# Designing a minibinder for a ribonuclease inhibitor-like protein

The target is a ribonuclease inhibitor-like protein from Batoidea.

Target sequence: MNPECKIQKLWLDYVGLTDSGAKDLASALSTNPSLAELNLNGNELGDSGVKLVSAALRNPECEMQELCLNSVGLTDFGTEDLASELSTNPSLTVLSLASNSLTDRSIPALRCLILTLSCLEWIRLAGNQFSETGKKELRSLKEPIPGLKVDL

Starting binder: MSKRRVLVLFPVRDDDGDEVLRARQVETDLPEEDLEARAAAPGLGLAGFDSDDDGSFFPPLVPKPSN

Modelled complex:
Amino acid sequence: MNPECKIQKLWLDYVGLTDSGAKDLASALSTNPSLAELNLNGNELGDSGVKLVSAALRNPECEMQELCLNSVGLTDFGTEDLASELSTNPSLTVLSLASNSLTDRSIPALRCLILTLSCLEWIRLAGNQFSETGKKELRSLKEPIPGLKVDL
Amino acid sequence: MSKRRVLVLFPVRDDDGDEVLRARQVETDLPEEDLEARAAAPGLGLAGFDSDDDGSFFPPLVPKPSN
Repeated sequence: MNPECKIQKLWLDYVGLTDSGAKDLASALSTNPSLAELNLNGNELGDSGVKLVSAALRNPECEMQELCLNSVGLTDFGTEDLASELSTNPSLTVLSLASNSLTDRSIPALRCLILTLSCLEWIRLAGNQFSETGKKELRSLKEPIPGLKVDL
Repeated sequence: MSKRRVLVLFPVRDDDGDEVLRARQVETDLPEEDLEARAAAPGLGLAGFDSDDDGSFFPPLVPKPSN
């Protein structure tokens, strides 16, 4: 079989994307639901850029399995929008939110997200600003979800 | 001479051998017609723009077949 090249993984890490670039990316993602991996680490997307990307993954045909949003300027406020936009995503197995500015205030939204993402196997949250009590609460989410990894 | 920041897209392989389209930011002083010609050529895509658009344009996500 001669496979035709179909790019299913797109690495846009550290390329200077902002929330305006996220708008164009979200439009492209909506028309290309076969993308399985998107790396956006190290771009100053902010809460608004993360919301736009997350909304594009509501497409019921979405096949995205891994989304990397480390060091993108996400805050507690944006995490509420992220959780809301991804709540219907049918495919995501790995979500990386490391090295953002998340505090214990994000935990209710993250709890909702983790419990609603039916395929989630790994969430990376290292390098945020959770308290030790908050980290204990996040680790406890592994009990109802066998096999879930939570990096803190 | 003004320099532009463009995104160059090129295929690489990850640790599992899957093809990945990777971007990097490149500064260039190439004239716009040369950037457009490279973006239109088959093979490695060019996401190139003038310097006032930090990643606001993306090439098509559909990969170009290479010969």

Every structure and effect here comes from a computed prediction of the interface, and none has been measured.

## The binder's strands

The D18R/A23G/Q25R/P65L mutant is predicted to gain affinity over the starting binder, which has no reliable pose. In the binder's second strand, G23 now forms a backbone-to-backbone hydrogen bond with target W11, and R25 hydrogen-bonds to the backbone of target V15. Binder R18 and L65 make no lasting contact. No single swap can take the credit, and all four go into the template, the best design so far, on which the next mutant is built.

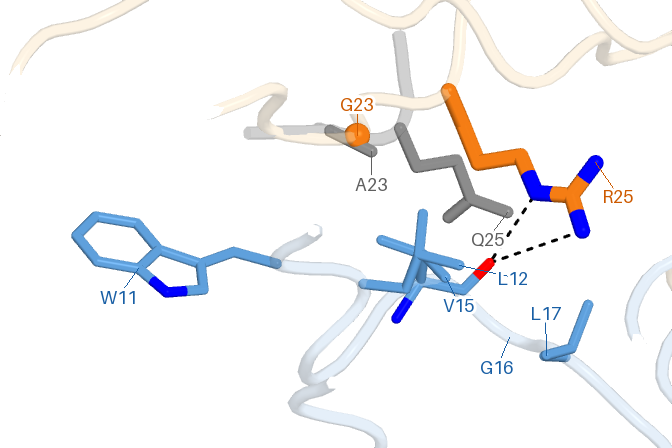
Binder swaps A23G and Q25R near target W11, L12 and V15, with old side chains in gray, new ones in orange and target residues in blue. Here and below, any dashes link polar atoms that lie close in one sampled model; some don't hold up in repeat predictions, and the text doesn't count them.

What P11L/V12F/E19V/N67Q does to predicted binding is improve it. Binder E19 only grazed the target, whereas V19 packs against target K6 and I7 and pairs its backbone with target Q8 and K9. Valine favors extended strands, which may help this pairing. In the first strand, previously idle positions join in: binder L11 meets target I7, and binder F12 meets target W11. Binder Q67 merely brushes the surface. As the pose shifts, binder R18 settles against target Q8 and K9, and binder L21 against target L10. This becomes the template.

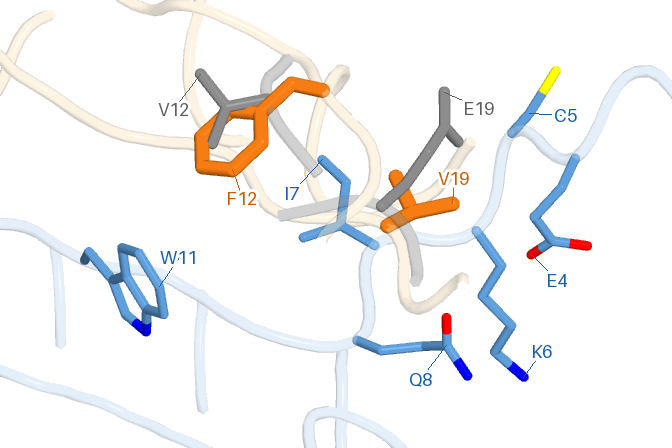
Binder swaps E19V and V12F beside target K6, I7, Q8 and W11.

## The second helix and its neighbors

L9F/L11F/L61Y/L65P is worth a look because it impairs modelled binding. Binder F9 packs better on target L12, but binder F11 nearly loses target I7, and Y61 finds no partner. In the binder's second helix, L65 had rested on target I7 and N32; P65 touches target C5 instead. Proline lacks the backbone NH that a helix relies on, so it is a plausible contributor. The template stays.

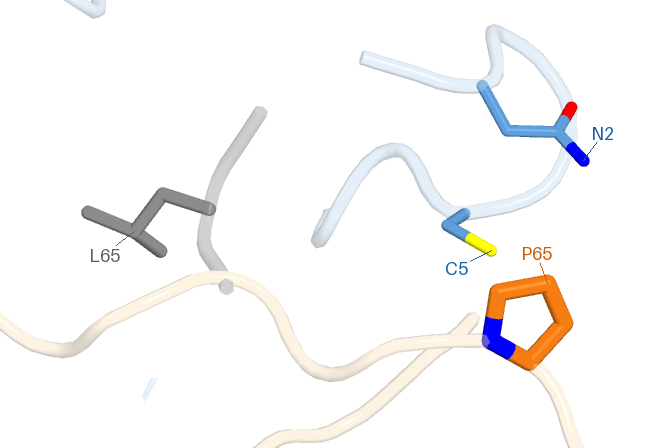
Binder swap L65P near target N2 and C5, with the old binder laid onto the new pose.

The E36K/F58M/P63R mutant gains predicted affinity. Binder F58 had no steady contact, while M58 lies against G21, D24 and L25 of a target helix, taking over the latter two from binder F57. Flexible methionine may fit this surface more easily than a rigid ring. Binder L65 also gains a backbone hydrogen bond to target N32. Binder K36 and R63 stay clear of the target, though removing a helical proline could help indirectly. All three swaps enter the template.

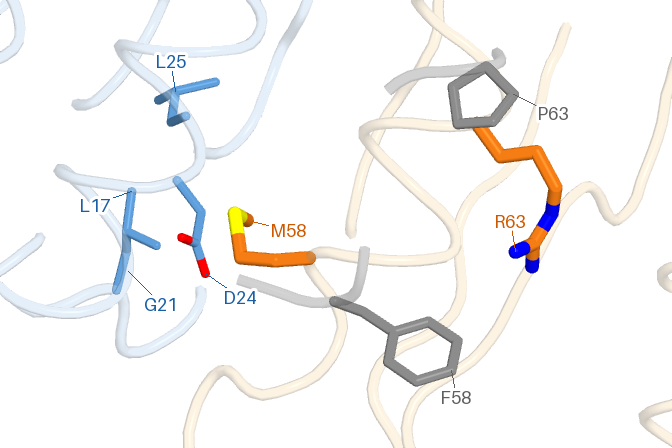
Binder swaps F58M and P63R, with target L17, G21, D24 and L25.

## Along the paired backbones

L11Y/D14E/L21P/M58F is expected to lose a great deal of affinity, and no dependable pose remains. In the template, binder L11 packs on target I7, binder D14 forms a salt bridge with target K9, and binder M58 covers the target helix. Binder L21 both packs on target I7 and L10 and pairs its backbone with target K9 and W11. Proline cannot donate a backbone hydrogen bond, making L21P a natural suspect, though not a proven one.

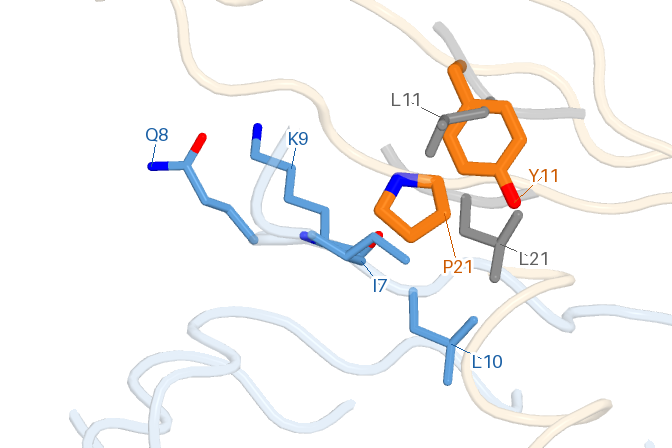
Binder swaps L21P and L11Y by target I7, K9 and L10, with the mutant laid onto the template's pose.

The effect of V19T/L21A/R25N/Q67F is to reduce computed binding. Backbone pairing survives, but binder T19 gives up target C5 and A21 no longer reaches target L10. Binder N25 keeps the hydrogen bond to target V15 without arginine's packing. Binder F67 finds target L10, A28 and N32, yet the pose shifts and binder M58 and L61 lose contacts. Pairing alone seems insufficient, and the template is unchanged.

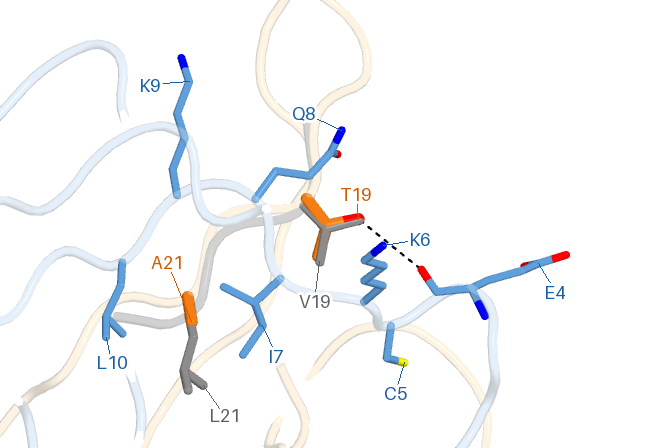
Binder swaps V19T and L21A along target E4 through L10.

R13L/D14E/G23W deserves a look because it severely impairs predicted binding, leaving no trustworthy pose. Binder R13 had no steady contact, but D14 held the salt bridge to target K9 and G23 paired with target W11. Tryptophan may be too bulky where glycine sat. However, D14E has now appeared in both mutants that lost their pose, so it cannot be cleared.

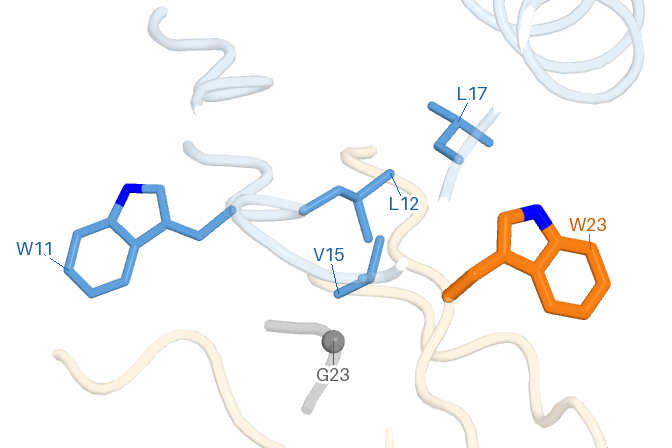
Binder swap G23W near target W11, L12, V15 and L17, with the mutant laid onto the template's pose.

The L11H/R22K/D34E/L61V mutant loses much of its modelled affinity. Binder K22 still packs on target W11 but lacks arginine's salt bridge to target D13. The more polar binder H11 hardly reaches target I7, and the shorter V61 lets go of target L10. Position 34 of the binder makes no contact either way. The pose shifts, also costing binder R25 its hydrogen bond, and the template stands.

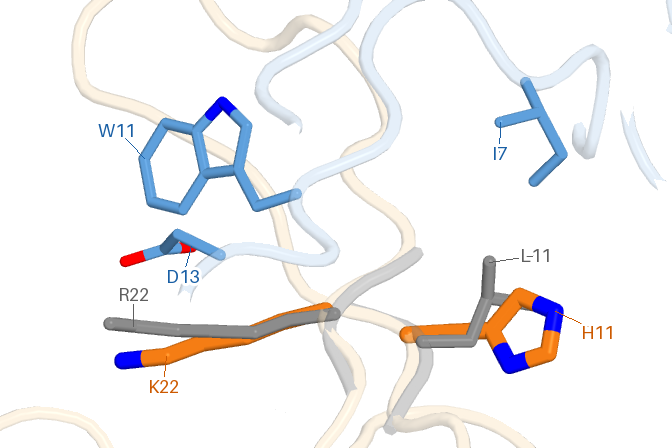
Binder swaps R22K and L11H with target I7, W11 and D13.

R25M alone is predicted to lower affinity. Methionine preserves the packing on target V15, but cannot replace arginine's hydrogen bond to that residue's backbone. Binder L61 also slips off target L10. This suggests that a long side chain with a hydrogen-bond donor serves better here than a purely greasy one, and R25 stays.

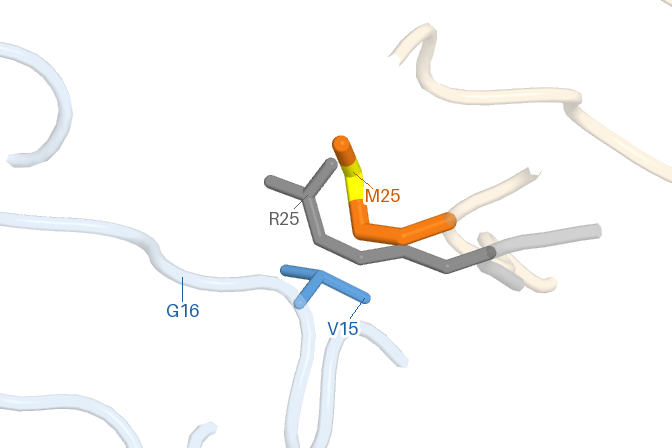
Binder swap R25M beside target V15 and G16.

## Where helix and strand share the surface

What A37R/L61I/K64N does to computed binding is cut it sharply. Binder I61 loses target L10, as valine did; both branch close to the backbone and may lack leucine's reach. Binder N64 loses lysine's faint touch on target I7, and position 37 remains out of contact. The pose shifts, and binder L11, R25 and M58 all shed contacts. None of these swaps is kept.

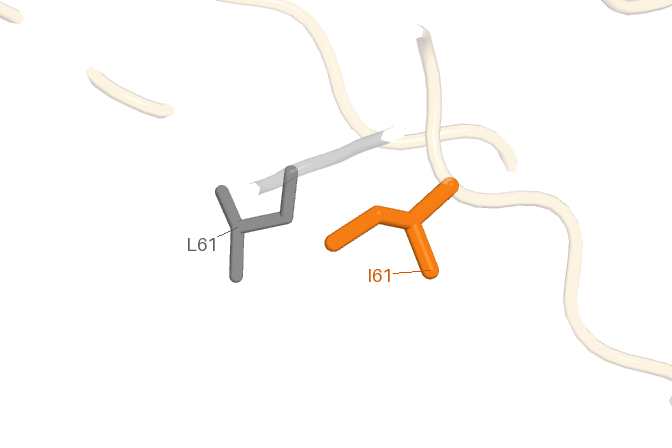
Binder swap L61I, with the old binder laid onto the new pose and no target residue near enough to draw.

R18E/R22L/K64E/L65S merits attention because it greatly weakens predicted binding. Binder E18 gains a salt bridge to target K9, while L22 keeps target W11 but cannot pair with target D13. Binder S65 abandons target I7, L10 and N32 to hydrogen-bond with target P3, which binder E64 also grazes. In the shifted pose, binder G55 bonds to target T18 and G21. These new polar contacts apparently fail to repay what is lost, and the template holds.

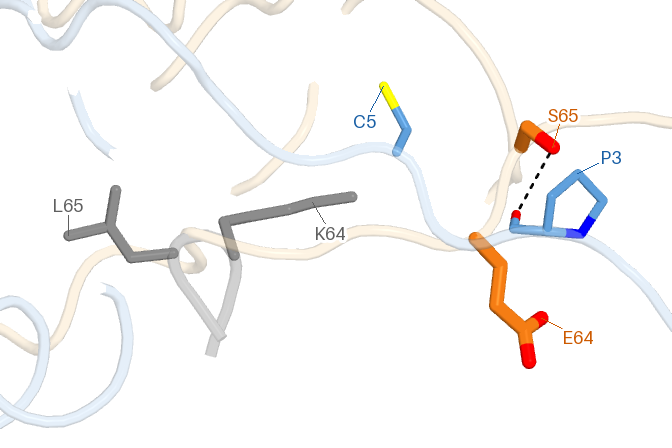
Binder swaps L65S and K64E near target P3 and C5, with the old binder laid onto the new pose.

The K64I mutant suffers a large loss of expected affinity. Binder K64 only brushed target I7, and I64 touches nothing steadily, so local contacts do not explain the size of the drop. Elsewhere, binder M58 leaves target D24 and L25, and binder Q67 replaces R25 in bonding to target V15. Lysine may help the helix sit properly, and it is retained.

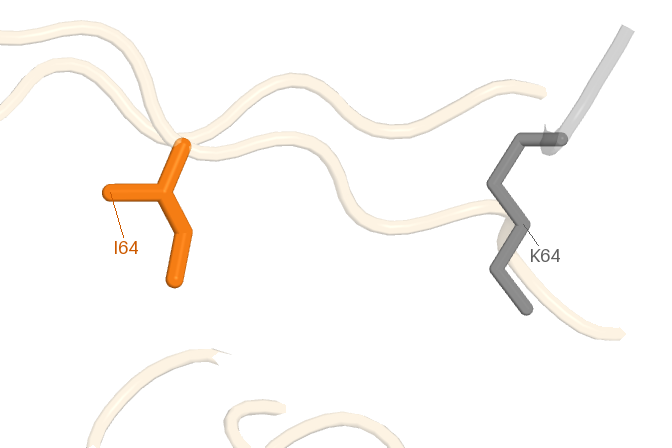
Binder swap K64I, with the old binder laid onto the new pose and no target residue within drawing range.

R18W/R22W/L65Q is predicted to lose affinity heavily, with no credible pose. Binder R18 had packed on target Q8 and K9, and binder R22 on target W11 while pairing with target D13. Tryptophans remove both charges and add rigid bulk, and glutamine puts a polar group where binder L65 met target I7 and L10. Any of these could be responsible.

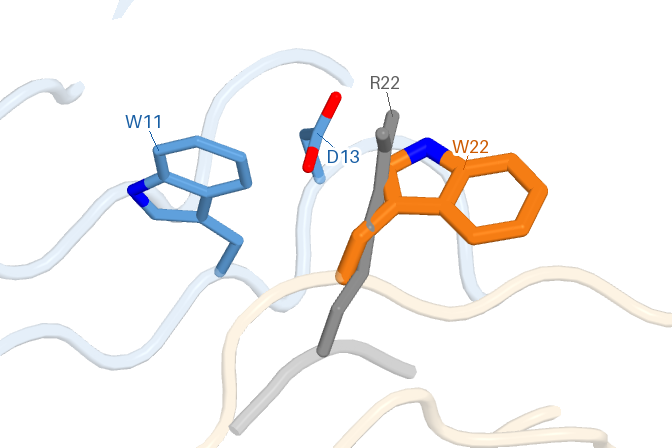
Binder swap R22W by target W11 and D13, with the mutant laid onto the template's pose.

The modelled effect of V19F/R25I/Q67D is a steep reduction in binding. Binder F19 retains valine's packing and backbone pairing, but loses an additional hydrogen bond to target Q8. Binder I25, like methionine, packs on target V15 without bonding to it, and D67 makes no contact. The pose shifts, pulling binder M58 and L61 off their partners. The template is kept.

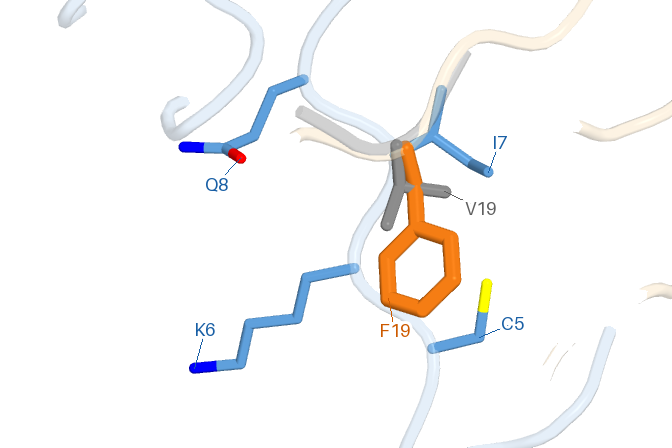
Binder swap V19F against target C5, K6, I7 and Q8.

## The edges of the interface

S66R is worth examining because it improves predicted binding. Binder S66 had no steady partner, whereas the longer arginine hydrogen-bonds to S27 on the target helix, which probably helps anchor this end of the binder. Binder R13 also gains a bond to the backbone of target E4, and binder L61 packs on target L12. The salt bridge between binder R22 and target D13 disappears, so it seems dispensable. This is the new template.

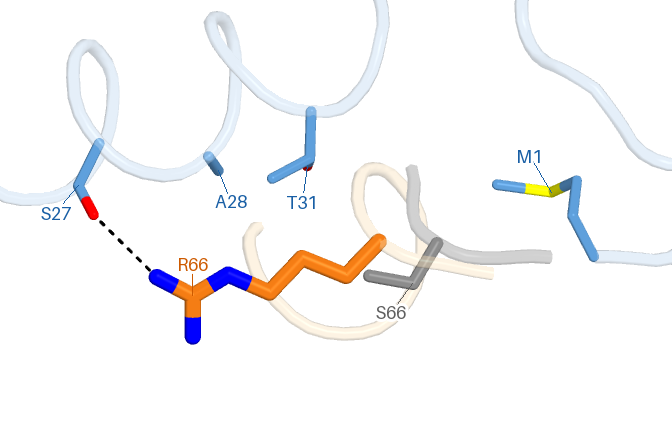
Binder swap S66R with target M1, S27, A28 and T31.

The R22K mutant shows a large drop in computed affinity. Both side chains are positive and both pack on target W11, so the contacts offer no explanation. Arginine's flat guanidinium group may lie against the tryptophan ring better than lysine's tip, but that is an inference. R22 stays.

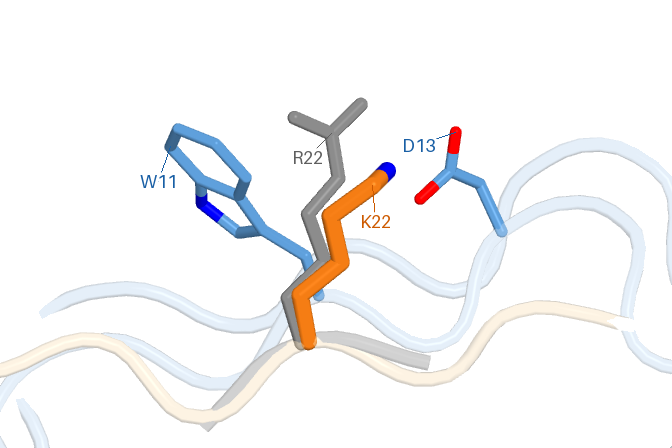
Binder swap R22K beside target W11 and D13.

L9A/R18I/F57Y/V62A is expected to give up much of the template's affinity. Binder A9 and Y57 lose light touches on target L12 and on target V15 and L17, respectively, and binder A62 barely reaches target A28, where valine packed. Binder I18 still meets target Q8 and K9, but neighboring V19 loses a hydrogen bond to target Q8. Small losses may add up, even though binder R22 regains its salt bridge and R25 its packing. The swaps are dropped.

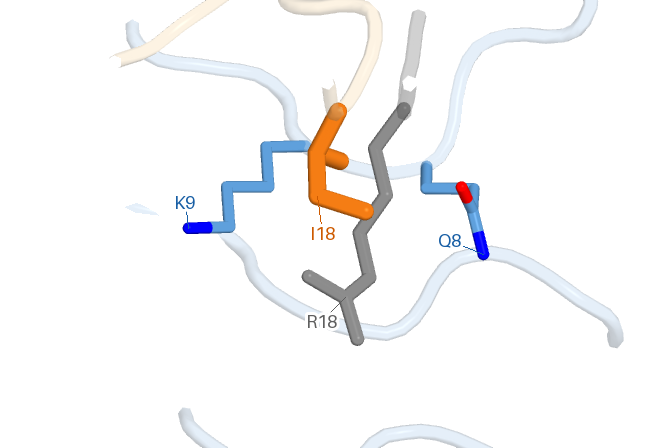
Binder swap R18I against target Q8 and K9.

What L9K/L11F/R18E/L65M does to predicted binding is reduce it drastically, with no reliable pose left. Binder K9 places a charge where leucine grazed target L12, and E18 reverses the charge beside target Q8 and K9. The other swaps replace the binder leucines that packed on target I7 and on target L10 and A28. L11F and R18E both appeared in earlier weaker mutants, but neither is tested alone. The template remains.

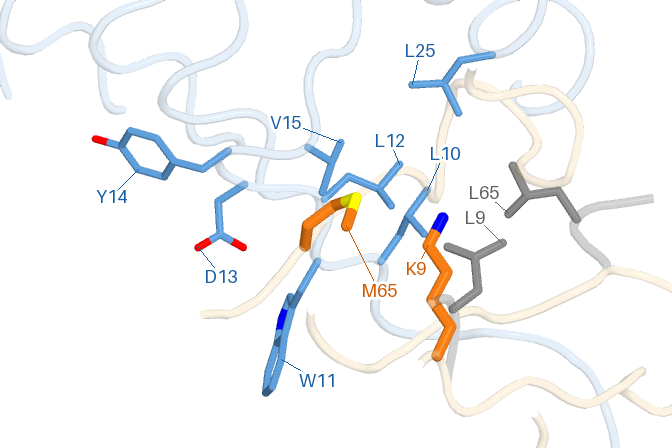
Binder swaps L65M and L9K near target L10 through V15 and L25, with the mutant laid onto the template's pose.

## The whole interface

The best design is the template carrying S66R, together with D18R/A23G/Q25R/P65L, P11L/V12F/E19V/N67Q and E36K/F58M/P63R. It is predicted to bind far better than the start, with a confidently modelled interface.

Final binder: MSKRRVLVLFLFRDDDGRVVLRGRRVETDLPEEDLKARAAAPGLGLAGFDSDDDGSFMPPLVRKLRQ

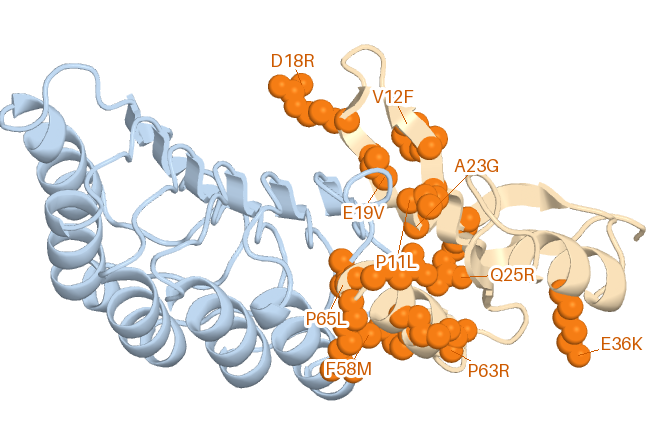
The final complex, with the target in pale blue, the binder in pale orange and side chains that differ from the start as orange spheres.

The predictions favor a binder strand that pairs with the target's backbone from Q8 to W11, using binder V19, L21 and G23. Medium-sized hydrophobic side chains at binder positions 11, 19 and 21 cover target I7, with L21 also reaching target L10. Binder R22 lies on target W11, where even lysine is a poor substitute, while binder R18 and D14 meet target K9 through packing and a salt bridge.

They also favor a helix with a hydrophobic face: binder M58 on target G21 and D24, L61 on target L12, V62 on target A28, and L65 on target L10 and A28. Binder R66 adds a hydrogen bond to target S27. Single swaps support keeping binder R25 over methionine and K64 over isoleucine, although neither holds a steady contact in the final model.

The changes to avoid, on the weaker evidence of combined swaps, are proline in the paired strand or contact helix, bulky rings at binder positions 11, 19, 22 and 23, and shorter or polar replacements for the packing leucines. A new salt bridge or hydrogen bond is no guarantee of better predicted binding when packing elsewhere is lost.